# Side-chain changes at the interface of a nanobody with a ComF family protein

Target, a ComF family protein from Collinsella: MWRAVVEAVFETVSPTRCAGCERPGTLICQNCLNKLALIDPKTCCIHCGAPYGALLCTECDGQLGSLSRVLATAAFDDPLPRIIRAYKDAGERRLAKTCAALLLDTASNAEMAARERYGGILSAADALTFVPATAQAFRRRGFDHMEAIARALSELSGRPVIDALVKHGRTDQRRLGRSERLALHSKRYEVVADLCGAHLLLVDDVITTGATMASTAGALCAAGASRVDGLALARVW

Starting binder, a nanobody (VHH) of 113 residues: QVQLQESGGGLVQAGGSLRLSCAASGNISLAKIMGWYRQAPGKEREFVAAIGILLGNSYADSVKGRFTISRDNAKNTVYLQMNSLKPEDTAVYYCASQTNEYWGQGTQVTVSS

The predicted pose of the binder on its target:
Amino acid sequence: MWRAVVEAVFETVSPTRCAGCERPGTLICQNCLNKLALIDPKTCCIHCGAPYGALLCTECDGQLGSLSRVLATAAFDDPLPRIIRAYKDAGERRLAKTCAALLLDTASNAEMAARERYGGILSAADALTFVPATAQAFRRRGFDHMEAIARALSELSGRPVIDALVKHGRTDQRRLGRSERLALHSKRYEVVADLCGAHLLLVDDVITTGATMASTAGALCAAGASRVDGLALARVW
Amino acid sequence: QVQLQESGGGLVQAGGSLRLSCAASGNISLAKIMGWYRQAPGKEREFVAAIGILLGNSYADSVKGRFTISRDNAKNTVYLQMNSLKPEDTAVYYCASQTNEYWGQGTQVTVSS
Repeated sequence: MWRAVVEAVFETVSPTRCAGCERPGTLICQNCLNKLALIDPKTCCIHCGAPYGALLCTECDGQLGSLSRVLATAAFDDPLPRIIRAYKDAGERRLAKTCAALLLDTASNAEMAARERYGGILSAADALTFVPATAQAFRRRGFDHMEAIARALSELSGRPVIDALVKHGRTDQRRLGRSERLALHSKRYEVVADLCGAHLLLVDDVITTGATMASTAGALCAAGASRVDGLALARVW
Repeated sequence: QVQLQESGGGLVQAGGSLRLSCAASGNISLAKIMGWYRQAPGKEREFVAAIGILLGNSYADSVKGRFTISRDNAKNTVYLQMNSLKPEDTAVYYCASQTNEYWGQGTQVTVSS
């Protein structure tokens, strides 16, 4: 069960520190993996990914925009926020493959152990896609953090990646009126690819309210996607 | 693509043990996540166990504590150790890749009273 992680650490041969606790030896140590508040695919809300929401979800009204299904690896509790921050803000790019492996484990386990709810979430996806980084974030980091995860997941899963989305130029929404913010929000993403009825798996790092993922899925469906499922590392709950 | 081959099935008395193997070949990156399913006569195929890369193994409630899934990465082989076998475990056992696109041909397990 952890033998692959041990082999990966041996193969890197570096003074790597755990993204969750900073102890040396691996990118994410077993103790931090054991501390993840994993979301059970049999009991979470299928519509928004909230833990324990299968019978009665307090986070959504049984729908999250145009998303068909939503799944997350774990609740947004330490050490997961630290791991995500290490990846996206501190520039530990080697974490992209590790994050992709977490997403693969999450989707694959849900397909296998909760087939009635999540069958096909990865295996029936025609392509992976991702919520693009803002231009400011890209300039700061030098890479798109979700693109890197999606491409690593493509390598692991065999699903192709579509770079289908462009985020419209950043506008500081604090300066806009309520009416303008609502209009801008609905048009934040533009699809630049012909989707031809594709089933897409949209990946992101954190789902808070789900607004970003729902807006992105709406744009994808408007451009011809037949189904958009969501997959993320963390669900704020 | 991935090619999967099960072995290790057979006839065993109740309370006995068997170890199933599933060897993967071809594009082994697609076989990183593996699962076992079973199908008894007249029933739908059901999940038995799965093994992941980083997160733990999962098991059907009916087999927890009796079955153990494991992997030997050097051999690209996944195992299902089946202890304390019961007649209701009688089924054809299939291994599958993480995408459920690739399946073995199955191996028969028969548990007699």

The site was a largely helical surface centred on target residues Thr98 to Ala113. The binder's CDR2 lay against target Ala101, Leu102 and Asp105, its framework covered Met112, and its CDR3 reached Leu156 and Arg159. Residues are numbered sequentially along each chain, without an antibody numbering scheme.

All structures and binding effects described here were computed, not measured. Each step was made from, and compared with, the best design so far, termed the reference.

## CDR3 and the framework face

Step 1. With Q98V, the binder was expected to bind about as tightly as the starting design. Binder Gln98 had formed a hydrogen bond to the backbone of target Leu156, whereas valine lay against target Met112. The nonpolar contact may have offset the lost bond, or neither may have mattered much. The mutation was not kept.

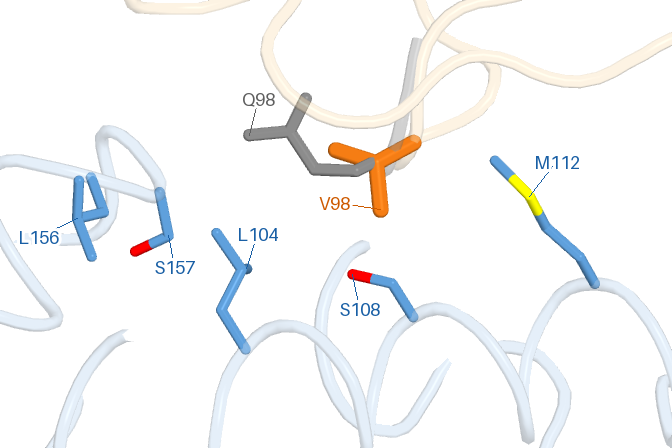
Q98V near target Met112 and Leu156, with the old side chain in gray, the new one in orange and target residues in blue. Dashes in these pictures mark polar contacts in a single prediction; the text follows the consensus of the predictions, so the two can differ.

Step 2. In the Q98S variant, predicted binding was about as strong as in the reference. Serine lost the bond to target Leu156 and found no stable replacement, suggesting that this bond contributed little. Binder Gln98 was retained.

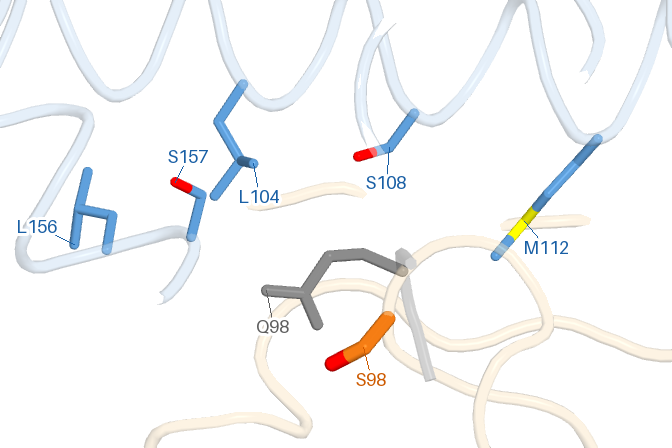
Q98S, shown with target Ser108, Met112 and Leu156.

Step 3. Under S29G/A50P/S58H, interaction with the target was predicted to be strongly disfavoured. In the reference, binder Ser29 grazed target Glu155 and Leu156, binder Ala50 touched target Met112, and binder Ser58 was hydrogen-bonded to target Asn109. The variant could not be placed reliably on the target, leaving no new contacts to interpret. Proline may have distorted the strand leading into CDR2, but the mutations were not separated, and all were discarded.

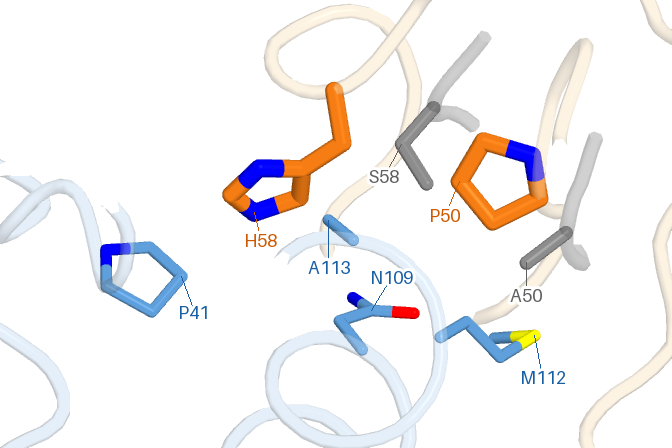
S58H and A50P, shown with target Asn109, Met112 and Ala113.

## The CDR2 tip and the flanking contacts

Step 4. For L54S, the prediction was looser binding. Binder Leu54 had occupied a largely hydrophobic pocket formed by target Leu33, Thr98, Ala101 and Leu102. Serine preserved the backbone hydrogen bond to target Asp105 but gave up the pocket contacts, probably because it was too small and polar. A new contact between binder Thr99 and target Leu122 evidently did not compensate, and leucine was kept.

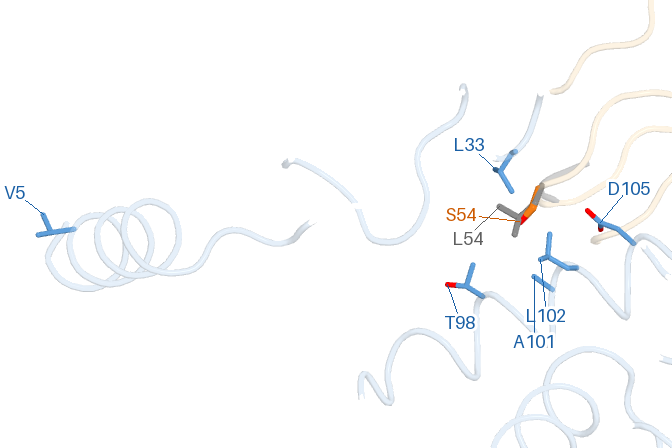
L54S among target Leu33, Thr98, Ala101, Leu102 and Asp105.

Step 5. With E101D, the binder was expected to bind less tightly. Binder Glu101 had formed a salt bridge with target Arg159, whereas aspartate, equally charged but one methylene shorter, made no lasting contact. Elsewhere, binder Ile53 met target Asp105, and target Lys42 gained both a salt bridge with binder Asp61 and a like-charged neighbour in binder Lys64. Insufficient reach was a plausible cause of the decline, and the reference stood.

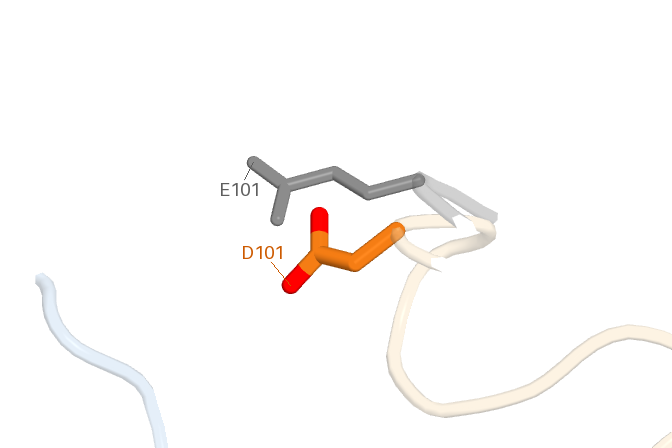
E101D, with the old binder laid onto the new pose and no target residue close enough to be drawn.

Step 6. In the L30G/I33M/A50E variant, modelled binding was weaker than in the reference. Binder position 30 lost its contact with target Ser157 and only brushed Leu156. Binder Met33 still reached target Leu104 and Asp105, but no longer Ser108 or Met112. Binder Glu50 stayed against target Met112 and added a hydrogen bond to Ser108. Reduced packing or the cost of partly burying a carboxylate could have outweighed that bond, although no single cause was isolated. None of these mutations was carried forward.

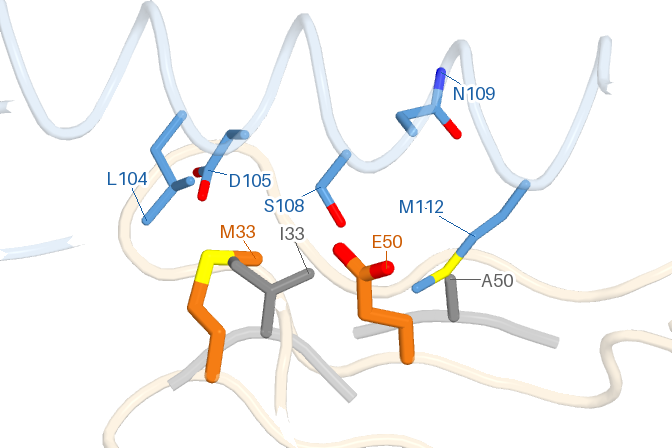
I33M and A50E beside target Leu104, Asp105, Ser108 and Met112.

## CDR2 along the central helix

Step 7. Under L55I, the computed interaction was essentially unaffected. Like leucine, binder Ile55 contacted target Leu38, Leu102 and Asp105 and made a backbone hydrogen bond to Asp105. It also reached target Leu33, while binder Lys64 approached the like charge of target Lys42. The position appeared to accept either branched aliphatic side chain, and Leu55 remained.

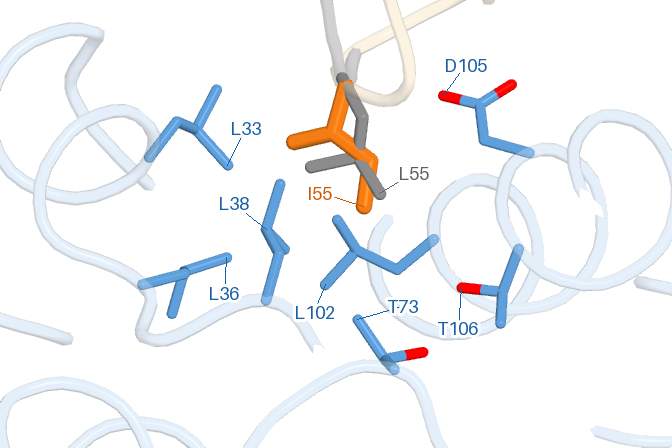
L55I among target Leu33, Leu38, Leu102 and Asp105.

Step 8. For L54F, the prediction was a looser hold on the target. Phenylalanine touched the same pocket residues as leucine and kept the backbone bond to target Asp105, while binder Thr99 gained contact with target Leu122. The contacts therefore did not explain the result, although a rigid ring may have fitted the pocket less well. The mutation was dropped.

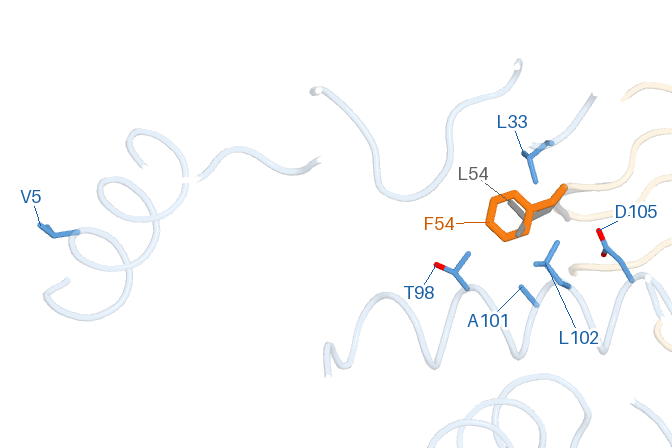
L54F among target Leu33, Thr98, Ala101 and Leu102.

Step 9. With G52F, the binder was expected to bind more tightly. Binder Gly52 had scarcely reached target Asp105, whereas phenylalanine lay across Asp105, Ser108 and Asn109. The ring probably filled space left empty beside the helix, where even polar residues offer carbon atoms for packing. Binder Asp61 also gained a salt bridge with target Lys42, and binder Gln98 lost its bond to target Leu156. This variant became the reference.

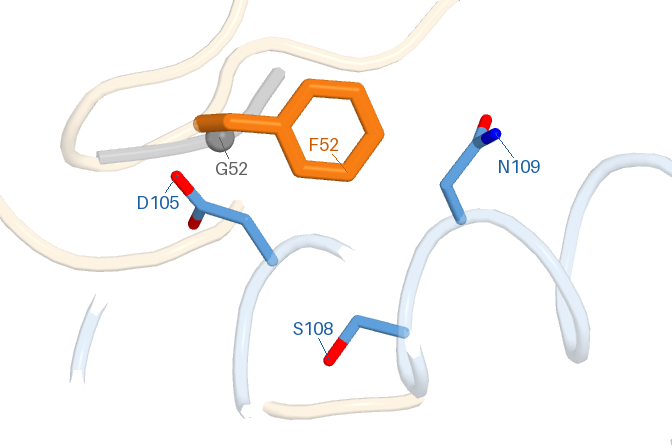
G52F beside target Asp105, Ser108 and Asn109.

## CDR1 and the CDR2 turn

Step 10. In the S29P/I53L/G56P variant, predicted binding was stronger than in the Phe52 reference. Binder position 29 had no persistent target contact before or after. Binder Leu53, like isoleucine, touched target Ala101 and bonded through its backbone to Asp105. Binder Pro56 met target Leu38, where glycine had made no stable contact. Meanwhile, binder Leu55 exchanged target Leu38 for Thr73, and binder Tyr37 regained the contact with target Met112 seen in the starting design.

The added packing or loop stiffening by proline may have helped, but no mutation could be credited individually. All three were carried forward in the new reference.

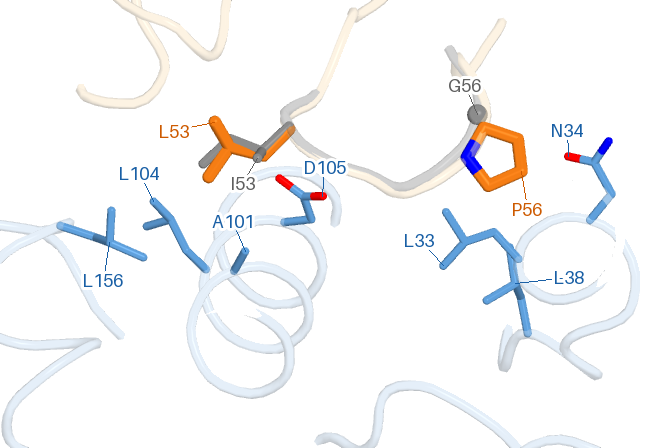
I53L and G56P, shown with target Leu38, Ala101 and Asp105.

Step 11. Under I33P, interaction with the target was predicted to be about the same. Proline preserved the contacts of binder Ile33 with target Leu104 and Ser108, although binder Leu55 lost touch with target Thr73. A compact nonpolar residue seemed sufficient here, and the reference was unchanged.

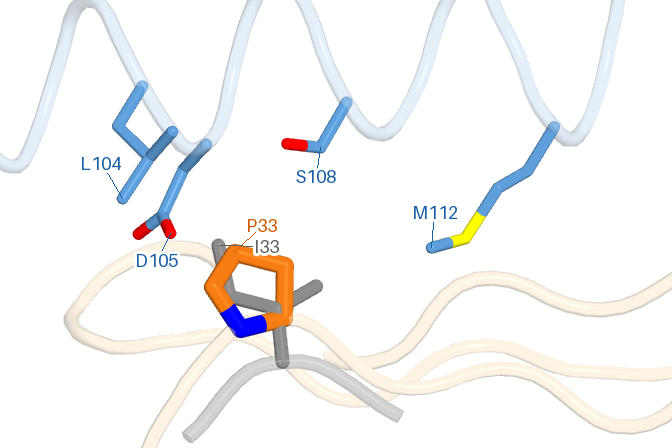
I33P beside target Leu104 and Ser108.

Step 12. For L55R, the prediction was much looser binding. Binder Leu55 had rested against target Thr73, Leu102 and Asp105, with a backbone bond to Asp105. Arginine instead lay against target Leu38 and Asn109 and hydrogen-bonded to the backbones of Ile39 and Thr73. The pose shifted, and despite some new CDR2 contacts, binder Tyr37, Phe47 and Leu54 parted from target Met112, Ala113 and Thr98, respectively. The long, charged side chain probably could not be accommodated where leucine had sat, and it was not adopted.

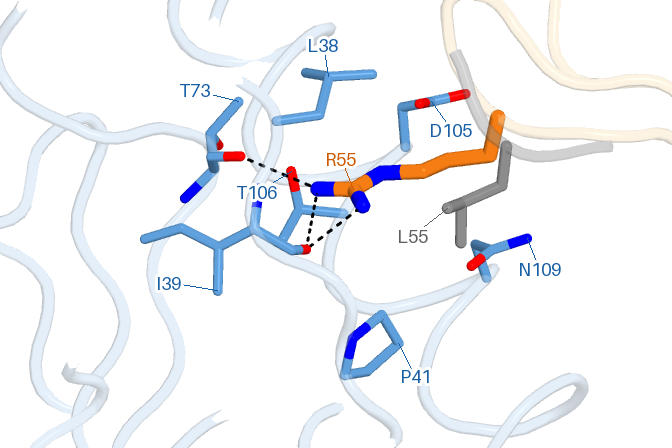
L55R near target Leu38, Ile39, Thr73 and Asn109, with the old binder laid onto the new pose.

Step 13. With L53Q/L54F/L55N, the binder was expected to bind far less tightly. The backbone bonds to target Asp105 survived, but binder Gln53 lost target Ala101, and binder Phe54 traded target Thr98 for Asp105. Binder Asn55 left target Thr73 and Leu102 and formed hydrogen bonds to Asp105 and Asn109. Binder Tyr37 and Pro56 also lost their contacts.

The new polar bonds appeared to be a poor substitute for aliphatic packing. L54F alone had been unfavourable in an earlier reference, but its share here was unknown. The variant was discarded.

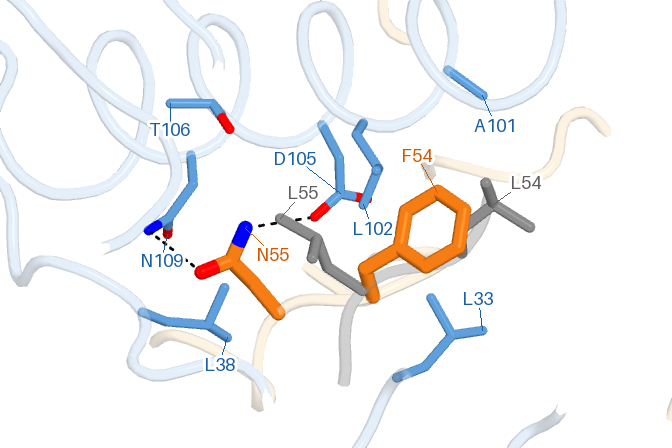
L54F and L55N among target Leu33, Leu102, Asp105 and Asn109.

Step 14. In the I33H/F52R/L55Y variant, computed binding was far weaker than in the reference. Binder His33 touched target Leu104 and Asp105 but lost Ser108, while binder Arg52 kept the same neighbours as phenylalanine. Binder Tyr55 gained a hydrogen bond to target Thr106, but lost Thr73, Leu102 and the backbone bond to Asp105. The pose shifted, with the same losses at binder Tyr37, Phe47 and Leu54 as under L55R. That resemblance suggested excess bulk at position 55, although the other mutations may have contributed. The reference was retained.

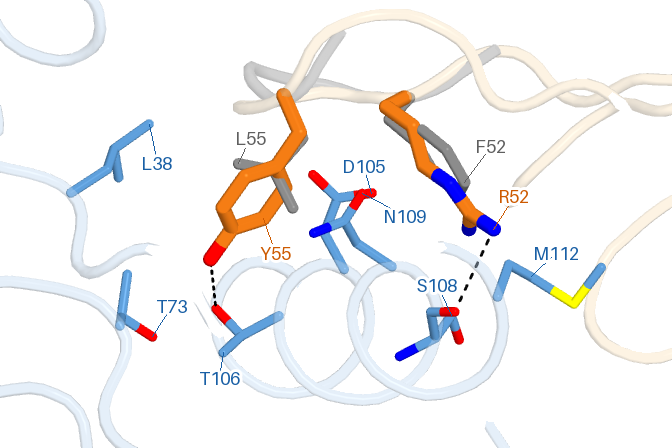
L55Y and F52R near target Asp105, Thr106, Ser108 and Asn109, with the old binder laid onto the new pose.

## The interface as a whole

The best design was that of step 10, carrying S29P/G52F/I53L/G56P. It was predicted to bind far better than the starting design, and its interface was modelled with confidence.

Final sequence: QVQLQESGGGLVQAGGSLRLSCAASGNIPLAKIMGWYRQAPGKEREFVAAIFLLLPNSYADSVKGRFTISRDNAKNTVYLQMNSLKPEDTAVYYCASQTNEYWGQGTQVTVSS

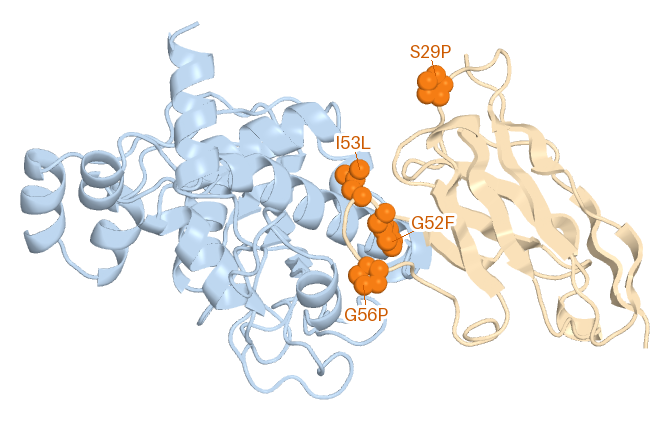
The whole final complex, with the target in pale blue, the binder in pale orange and side chains that differ from the start as orange spheres.

The predictions favoured a CDR2 that bonded to target Asp105 through the backbone of positions 53 to 55 and surrounded it with nonpolar side chains. Binder Phe52, against target Asp105, Ser108 and Asn109, was the only gain traced to a single mutation. Position 54 preferred leucine to serine or phenylalanine, and position 55 accepted leucine or isoleucine beside target Leu102. Binder Pro29, Leu53 and Pro56 were favoured as a group.

Around this core, binder Tyr37, Phe47 and Ala50 covered target Met112, binder Ser58 bonded to target Asn109, and position 33 accepted isoleucine or proline. Position 98 tolerated valine and serine. Glutamate was preferred to aspartate at binder position 101, although its salt bridge was not among the final contacts. The predictions argued against charged, polar or oversized side chains at the CDR2 tip, even where these offered additional hydrogen bonds.